User: The target is a MaoC-like domain-containing protein from a Candidatus Lokiarchaeota archaeon.

Target sequence: MNETSFKVENLTVGQELPSYSVKVESKIYRRYNRLIREINPIHLNKSYAQKLGFENIVVAGNFLFTFIPKWILDWIPIPSALKKATVYFENPVYPDEEIIHKGTIQEIEELSGQIKVICEYHVEKGDGTPTSKGKIILNFKK

Starting nanobody, numbered sequentially along the chain: QVQLVESGGGLVQAGGSLRLSCAASGSISSFIEIGWYRQAPGKQRELVAAIFNGFIEAYADSVKGRFTLSRDNAKNTVYLQMNSLKPEDTAVYYCNVKKRRQYWGQGTQVTVSS

Backbone model:
Amino acid sequence: MNETSFKVENLTVGQELPSYSVKVESKIYRRYNRLIREINPIHLNKSYAQKLGFENIVVAGNFLFTFIPKWILDWIPIPSALKKATVYFENPVYPDEEIIHKGTIQEIEELSGQIKVICEYHVEKGDGTPTSKGKIILNFKK
Amino acid sequence: QVQLVESGGGLVQAGGSLRLSCAASGSISSFIEIGWYRQAPGKQRELVAAIFNGFIEAYADSVKGRFTLSRDNAKNTVYLQMNSLKPEDTAVYYCNVKKRRQYWGQGTQVTVSS
Repeated sequence: MNETSFKVENLTVGQELPSYSVKVESKIYRRYNRLIREINPIHLNKSYAQKLGFENIVVAGNFLFTFIPKWILDWIPIPSALKKATVYFENPVYPDEEIIHKGTIQEIEELSGQIKVICEYHVEKGDGTPTSKGKIILNFKK
Repeated sequence: QVQLVESGGGLVQAGGSLRLSCAASGSISSFIEIGWYRQAPGKQRELVAAIFNGFIEAYADSVKGRFTLSRDNAKNTVYLQMNSLKPEDTAVYYCNVKKRRQYWGQGTQVTVSS
């Protein structure tokens, strides 16, 4: 229903994206590490990570950026529109923490029958601690 | 099993540029993830840059705007273009690939002199 009502012409510069919150569930993350055969002890061994000054094992960035497509498709359920995202990691995320994705449309460009939408976004923990940031590039046919 | 061979490291003065290459055995178009980590002496291995599922480019904050990933599917090779190099970029750089499992290259040394 929502995807059939979407019109790219209704998007405006400065518009906020719907926020997207997710809990980084420890059980799911540990299963992911087993599947990919993660070997870095900072992601596997709490005691090792704690000796390095971390609170717990550190959730790997490659796992965290899987939430970006989930976020964007919940907003605009057109998979072909999501063309690129950049991610810059700032602070660690630990298992069972909640993270919140927030973004704003920064630019809308019309080029050769296409509409390019550039969003800036950041991710933070419940207490406001920034964890990552970047840009999301969407492309739509007129 | 994926085999990875890094090249392109070396000694460079601060402000200079290097391009690292990682040649993979097999088609890189089938990889879920491909990227670069680095490890300086006495420090843990850290993510530098990675491409996830062909469209997410993740970068360490310390390399923002200076490093760029690219790939050549015909040559099964991924590149890391490193510009505006600083002495703190000195490390061994490792190619990392994820398909169903994670694979590492042997590493290539990058040394940036002041």

Model: Every structure and outcome here is a computed prediction, and none is a laboratory measurement.

User: What does Phe55→Val do to the binder?

Model: Phe55, in CDR2, rests against the target's Pro69 and Leu82 and makes a backbone hydrogen bond with its Ala85. Computed binding is essentially unchanged, so the starting design remains the incumbent. Valine keeps the hydrogen bond but loses the side-chain contacts, which suggests the ring is dispensable.

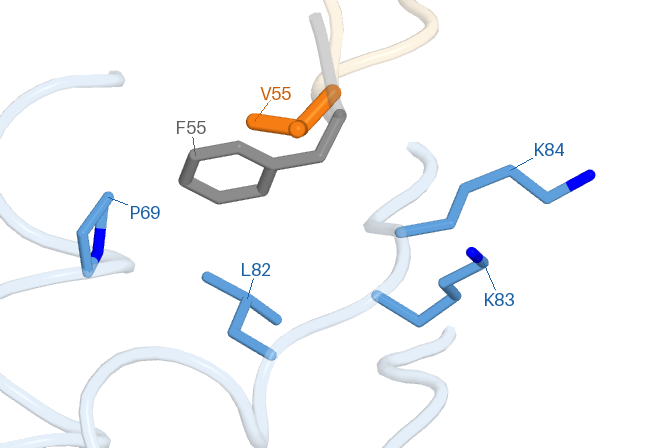
Phe55→Val near the target's Pro69, Leu82, Lys83 and Lys84, with the old side chain gray, the new one orange and target residues blue. The close-ups each come from a single predicted structure, whose polar contacts are dashed; the text counts only contacts that most of the models share.

User: How about Phe52→Tyr/Ile56→Leu?

Model: Both original CDR2 residues lean on the target's Phe65. Computed binding goes down, and the pair is dropped. Both replacements still meet Phe65, while Tyr52 adds the target's Asn62 and Leu56 adds its Ile68, Ala85 and Val87. These wider contacts don't explain the decline, and either replacement could be responsible.

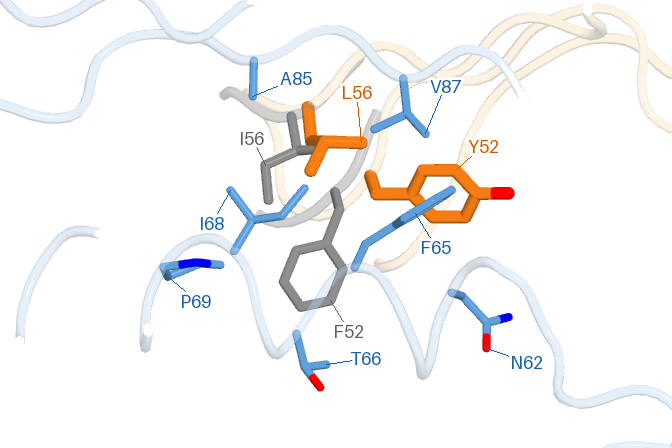
Phe52→Tyr/Ile56→Leu with target residues including Asn62, Phe65, Ile68 and Val87.

User: And Phe55→Glu/Ile56→Val?

Model: Phe55 covers the target's Pro69 and Leu82, and Ile56 adjoins its Phe65. Computed binding goes down sharply, and the incumbent stays. No reliable placement emerges for this variant. A carboxylate is costly to shield from water beside nonpolar residues, which makes glutamate the likelier cause, though the pair cannot establish that.

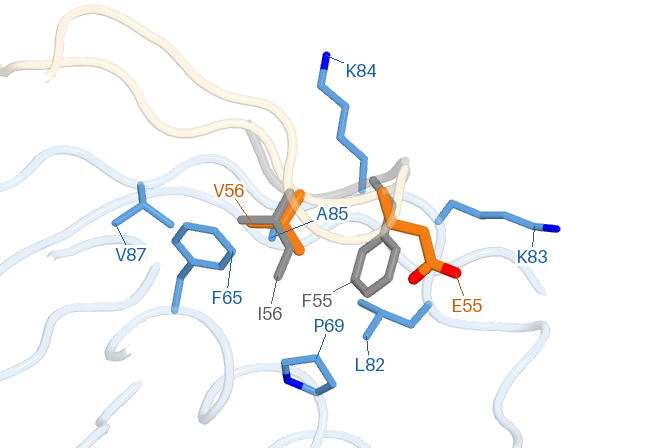
Phe55→Glu/Ile56→Val laid onto the incumbent's pose, near the target's Phe65, Pro69, Leu82 and Val87.

User: What happens with Ala58→His?

Model: The methyl group of Ala58, in CDR2, sits against the target's Phe65 and Phe89. This replacement alone makes computed binding go down steeply, and it is discarded. The binder's position becomes uncertain. A bulky, polar imidazole probably cannot fit where alanine nestles against those aromatic rings.

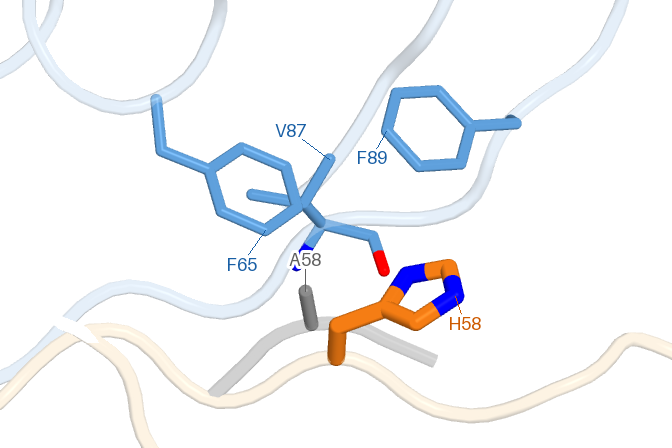
Ala58→His beside the target's Phe65, Val87 and Phe89.

User: How does Phe52→Tyr/Tyr59→His fare?

Model: Phe52 touches the target's Phe65. Tyr59, also in CDR2, lies against the target's Tyr88 and forms backbone hydrogen bonds with its Val87 and Phe89. Computed binding goes down, leaving the incumbent in place. His59 preserves those contacts, and Tyr52 again adds the target's Asn62. Tyr52 has now appeared in two declines, so its hydroxyl may suit this spot poorly, but it is never tested alone.

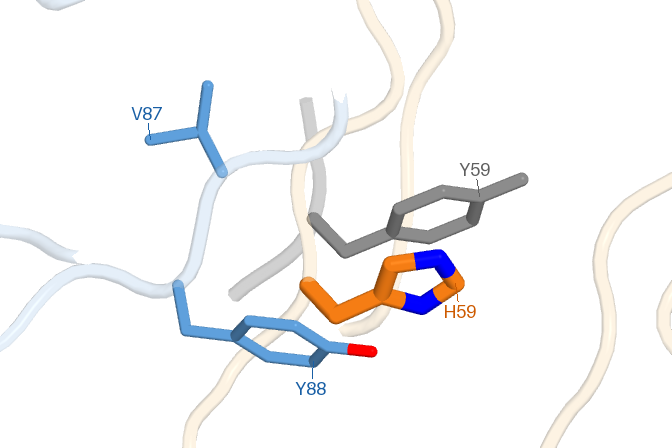
Tyr59→His next to the target's Val87 and Tyr88.

User: What about Glu33→Gln/Glu57→Asn?

Model: Glu33, in CDR1, has no consistent partner on the target. Glu57, in CDR2, forms a salt bridge with the target's Lys84 and backbone hydrogen bonds with its Ala85 and Val87. Computed binding goes down a long way, and neither replacement is kept. The complex has no dependable predicted arrangement. Neutral asparagine cannot make the salt bridge, a plausible cause, although Gln33 may contribute.

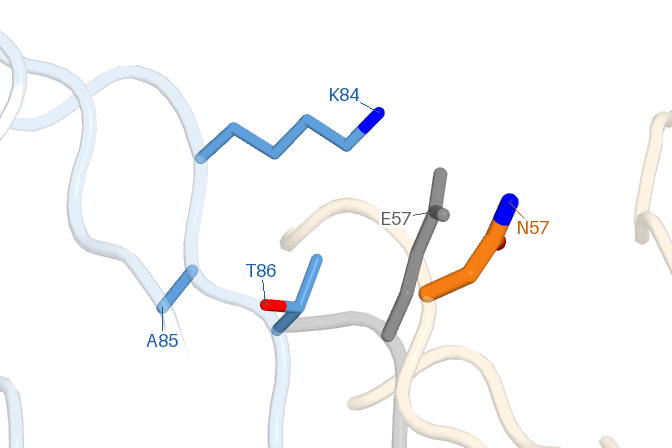
Glu57→Asn laid onto the incumbent's pose, beside the target's Lys84, Ala85 and Thr86.

User: What comes of Phe55→Glu/Gln102→Lys?

Model: Phe55 lies on the target's Pro69 and Leu82, while Gln102, in CDR3, only grazes its Ile39. Computed binding goes down heavily, so the incumbent stands. The prediction fails to settle on a binding position. Glu55 has now accompanied this result with different partners, strengthening the suspicion against it.

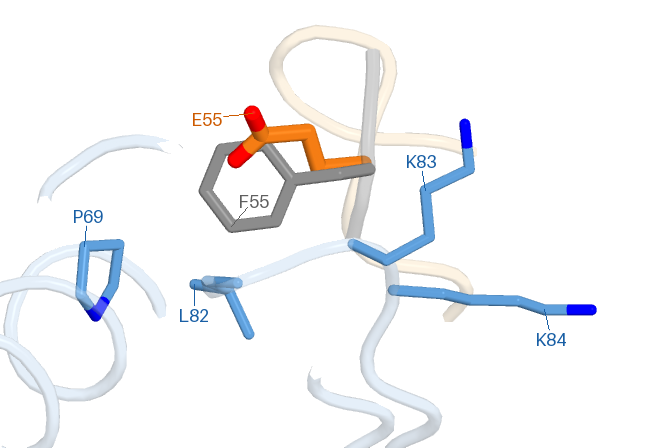
Phe55→Glu, from the variant with Gln102→Lys, near the target's Pro69, Leu82, Lys83 and Lys84.

User: And Phe55→Glu/Gln102→Arg?

Model: The same contacts are involved: Phe55 with the target's Pro69 and Leu82, and Gln102 faintly with its Ile39. Again computed binding goes down sharply, and the variant is set aside. Its placement is unresolved. The shared glutamate is the simplest explanation, so these variants say little about a positive charge at binder position 102.

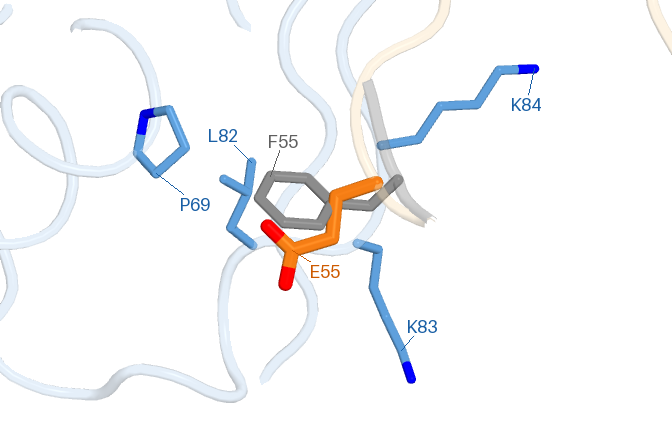
Phe55→Glu, from the variant with Gln102→Arg, near the target's Pro69, Leu82, Lys83 and Lys84.

User: What does Ile56→Val do alone?

Model: Ile56 rests on the target's Phe65. Computed binding holds about level, and the incumbent keeps isoleucine. Valine maintains that contact and also meets the target's Val87, so a slightly smaller branched, nonpolar side chain seems adequate. That points further toward glutamate as the problem in Phe55→Glu/Ile56→Val.

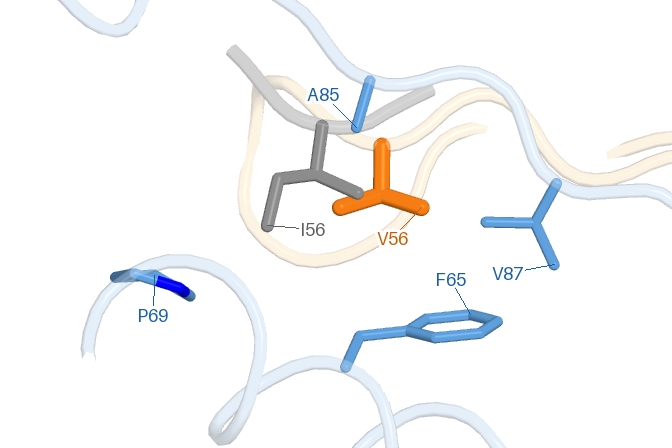
Ile56→Val among the target's Phe65, Pro69, Ala85 and Val87.

User: How about Ile32→Phe/Lys98→Ile?

Model: Ile32, in CDR1, makes no lasting contact with the target, and Lys98, in CDR3, just brushes its Asn62. Computed binding goes up substantially, and this variant becomes the incumbent. Phe32 now lies against the target's Thr66, and Ile98 against its Ile36. Elsewhere, the binder's Glu33 gains a hydrogen bond to the target's Asn62, framework Arg45 gains a backbone hydrogen bond to its Asn40, and Phe55 reaches its Lys83. Nonpolar contact with the target's helices likely extends the interface, but the credit cannot be divided between the replacements.

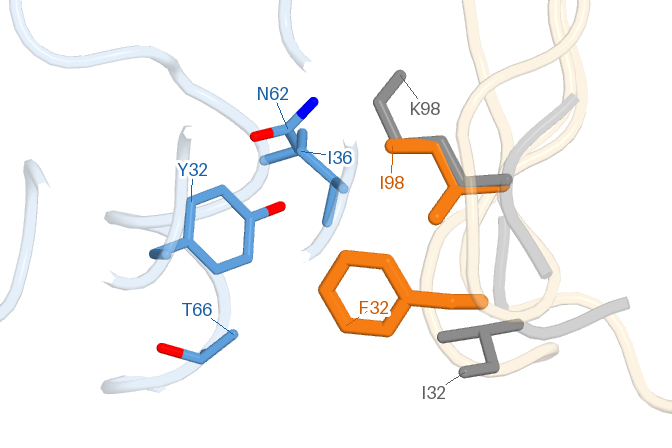
Ile32→Phe/Lys98→Ile with the target's Tyr32, Ile36, Asn62 and Thr66.

User: What happens with Ile56→Thr/Arg100→Ser?

Model: In the new incumbent, Ile56 lightly touches the target's Phe65, Pro69, Ala85 and Val87, and Arg100, in CDR3, skims its Leu35 and Ile36. Computed binding goes down, and the pair is not retained. The binder docks differently, with Thr56 against the target's Phe54 and Ser100 lacking a stable partner. Threonine resembles the tolerated valine in shape, so its hydroxyl may be unwelcome in the original nonpolar site, but losing the arginine could also matter.

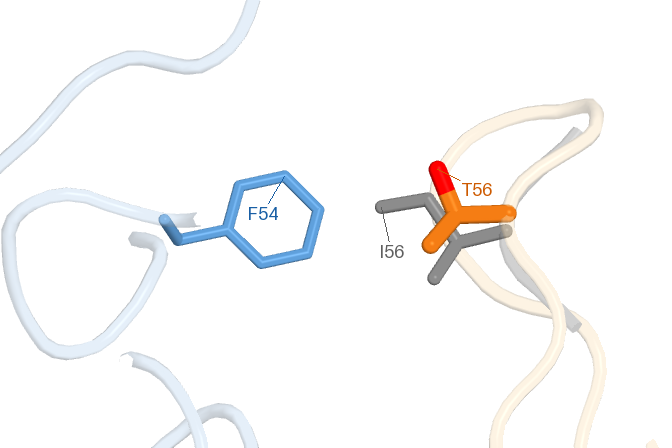
Ile56→Thr beside the target's Phe54, with the incumbent laid onto the variant's pose.

User: And Glu57→Tyr/Arg101→Ile?

Model: Glu57 pairs its charge with the target's Lys84 and bonds through its backbone to the target's Ala85 and Val87. Arg101, in CDR3, lies against the target's Arg37, bringing like charges together. Computed binding goes down severely, so the incumbent is unchanged. No trustworthy docking is predicted. Both variants lacking Glu57 behave this way, consistent with an important salt bridge, though each carries another replacement.

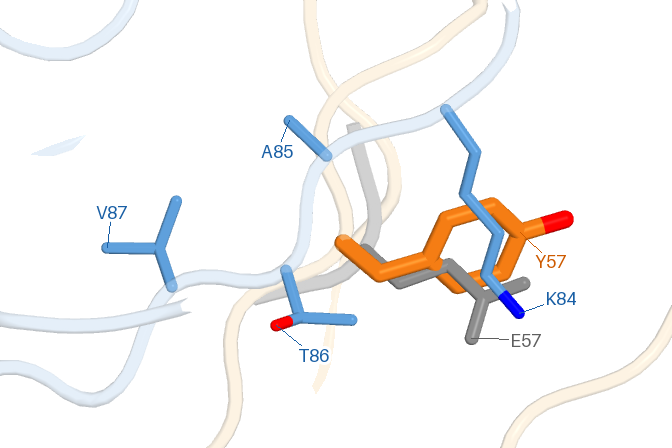
Glu57→Tyr laid onto the incumbent's pose, along the target's Lys84, Ala85, Thr86 and Val87.

User: What does Phe52→Ile do?

Model: Phe52 now contacts the target's Asn62 and Phe65. With isoleucine, computed binding goes up, giving a new incumbent. Ile52 keeps both partners. In the binder's framework, Gln44 gains contact with the target's Leu52, and Asp61 makes a backbone hydrogen bond with its Phe89, despite approaching the like-charged Glu90. A smaller nonpolar side chain may let the binder settle closer, which would also fit the declines seen with the larger tyrosine.

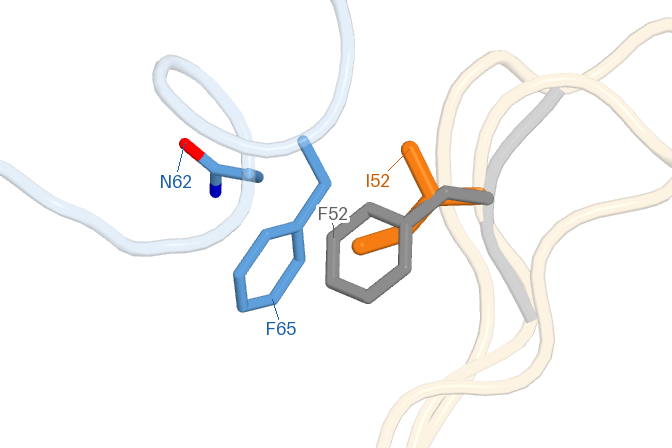
Phe52→Ile against the target's Asn62 and Phe65.

User: How does Asn53→Leu/Arg101→Trp fare?

Model: Asn53, in CDR2, has glancing contact with the target's Pro69, and Arg101 still sits by its Arg37. Computed binding goes up, and the incumbent takes both replacements. Leu53 lightly touches the target's Thr66 and Pro69, Trp101 lies against its Ile36 and Arg37, and the binder's Gln44 shifts from the target's Leu52 to its Phe54. Tryptophan plausibly relieves repulsion and offers arginine an aromatic face, but its share is not isolated. Ile101 also removed the charge, in a variant perhaps undone by losing Glu57.

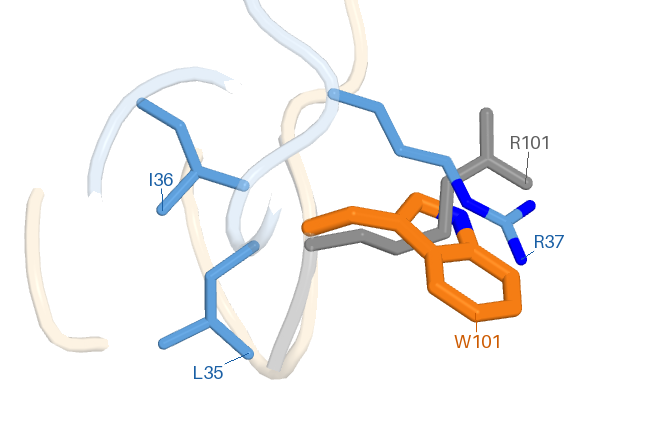
Arg101→Trp beside the target's Leu35, Ile36 and Arg37.

User: What about Leu53→Val?

Model: Leu53 just reaches the target's Thr66 and Pro69. Computed binding goes down with valine, so leucine stays. Val53 has no regular contact with the target, probably because it is too short. Even light contact seems useful here, and Leu53 may account for part of the preceding gain.

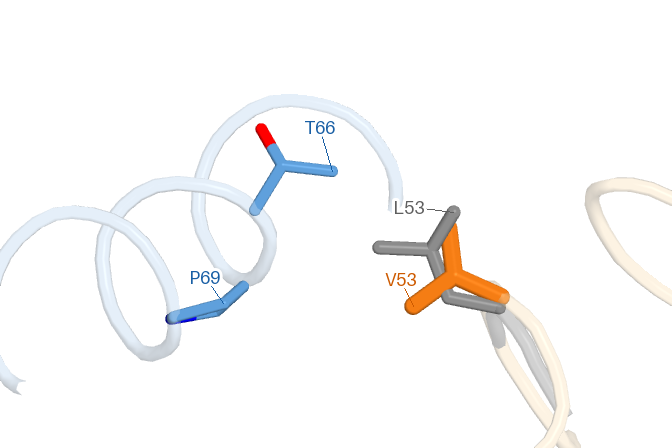
Leu53→Val near the target's Thr66 and Pro69.

User: And Phe55→Asp?

Model: Phe55 lies against the target's Pro69, Leu82 and Lys84, with its backbone bonded to the target's Ala85. Computed binding goes down drastically, and the replacement is rejected. The binder adopts another pose, in which Asp55 has no persistent target contact. This single replacement echoes the glutamate variants. Since valine was tolerated in the starting design, the trouble is more likely the added negative charge than the missing ring.

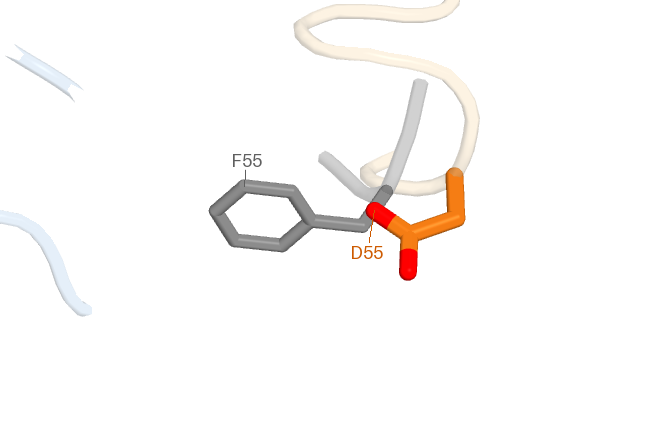
Phe55→Asp with the incumbent laid onto the variant's pose and no target residue close enough to draw.

User: Which design is best overall, and what does this target want from a binder?

Model: The best carries Ile32→Phe/Phe52→Ile/Asn53→Leu/Lys98→Ile/Arg101→Trp. Its computed binding is far above the start's, and its interface is predicted with confidence.

Final sequence: QVQLVESGGGLVQAGGSLRLSCAASGSISSFFEIGWYRQAPGKQRELVAAIILGFIEAYADSVKGRFTLSRDNAKNTVYLQMNSLKPEDTAVYYCNVIKRWQYWGQGTQVTVSS

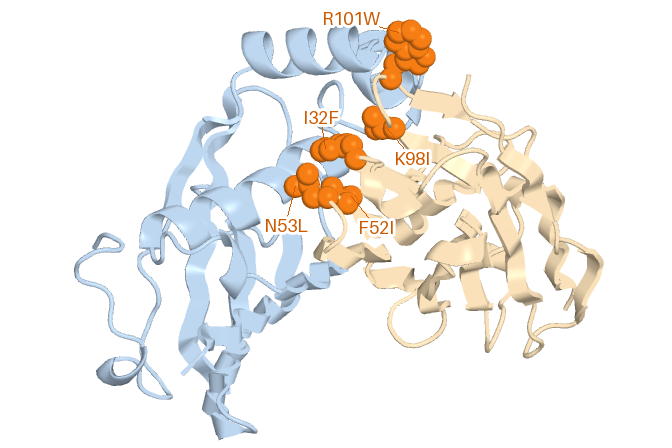
The whole final complex, with the target pale blue, the binder pale orange and side chains that differ from the start as orange spheres.

The predictions favor a binder whose backbone at positions 55, 57, 59 and 61 hydrogen-bonds along the target strand from Ala85 to Phe89. They favor keeping the binder's Glu57 opposite the target's Lys84, its Tyr59 against Tyr88, and its small Ala58 against Phe65.

Around the target's Phe65 and Pro69, they favor nonpolar side chains of suitable size: isoleucine at binder position 52, leucine at 53, isoleucine or valine at 56, and phenylalanine or valine at 55, with the valines tested only in the starting design. The binder's Phe32 and Glu33 engage the target's Thr66 and Asn62, while its Ile98 and Trp101 cover the target's Ile36 and Arg37, although Phe32, Ile98 and Trp101 are supported only as parts of paired replacements.

The predictions argue most clearly against an acidic residue at binder position 55, histidine's bulk at 58, and shortening Leu53 to valine. More tentatively, they disfavor giving up Glu57 or placing a hydroxyl-bearing side chain at 52 or 56.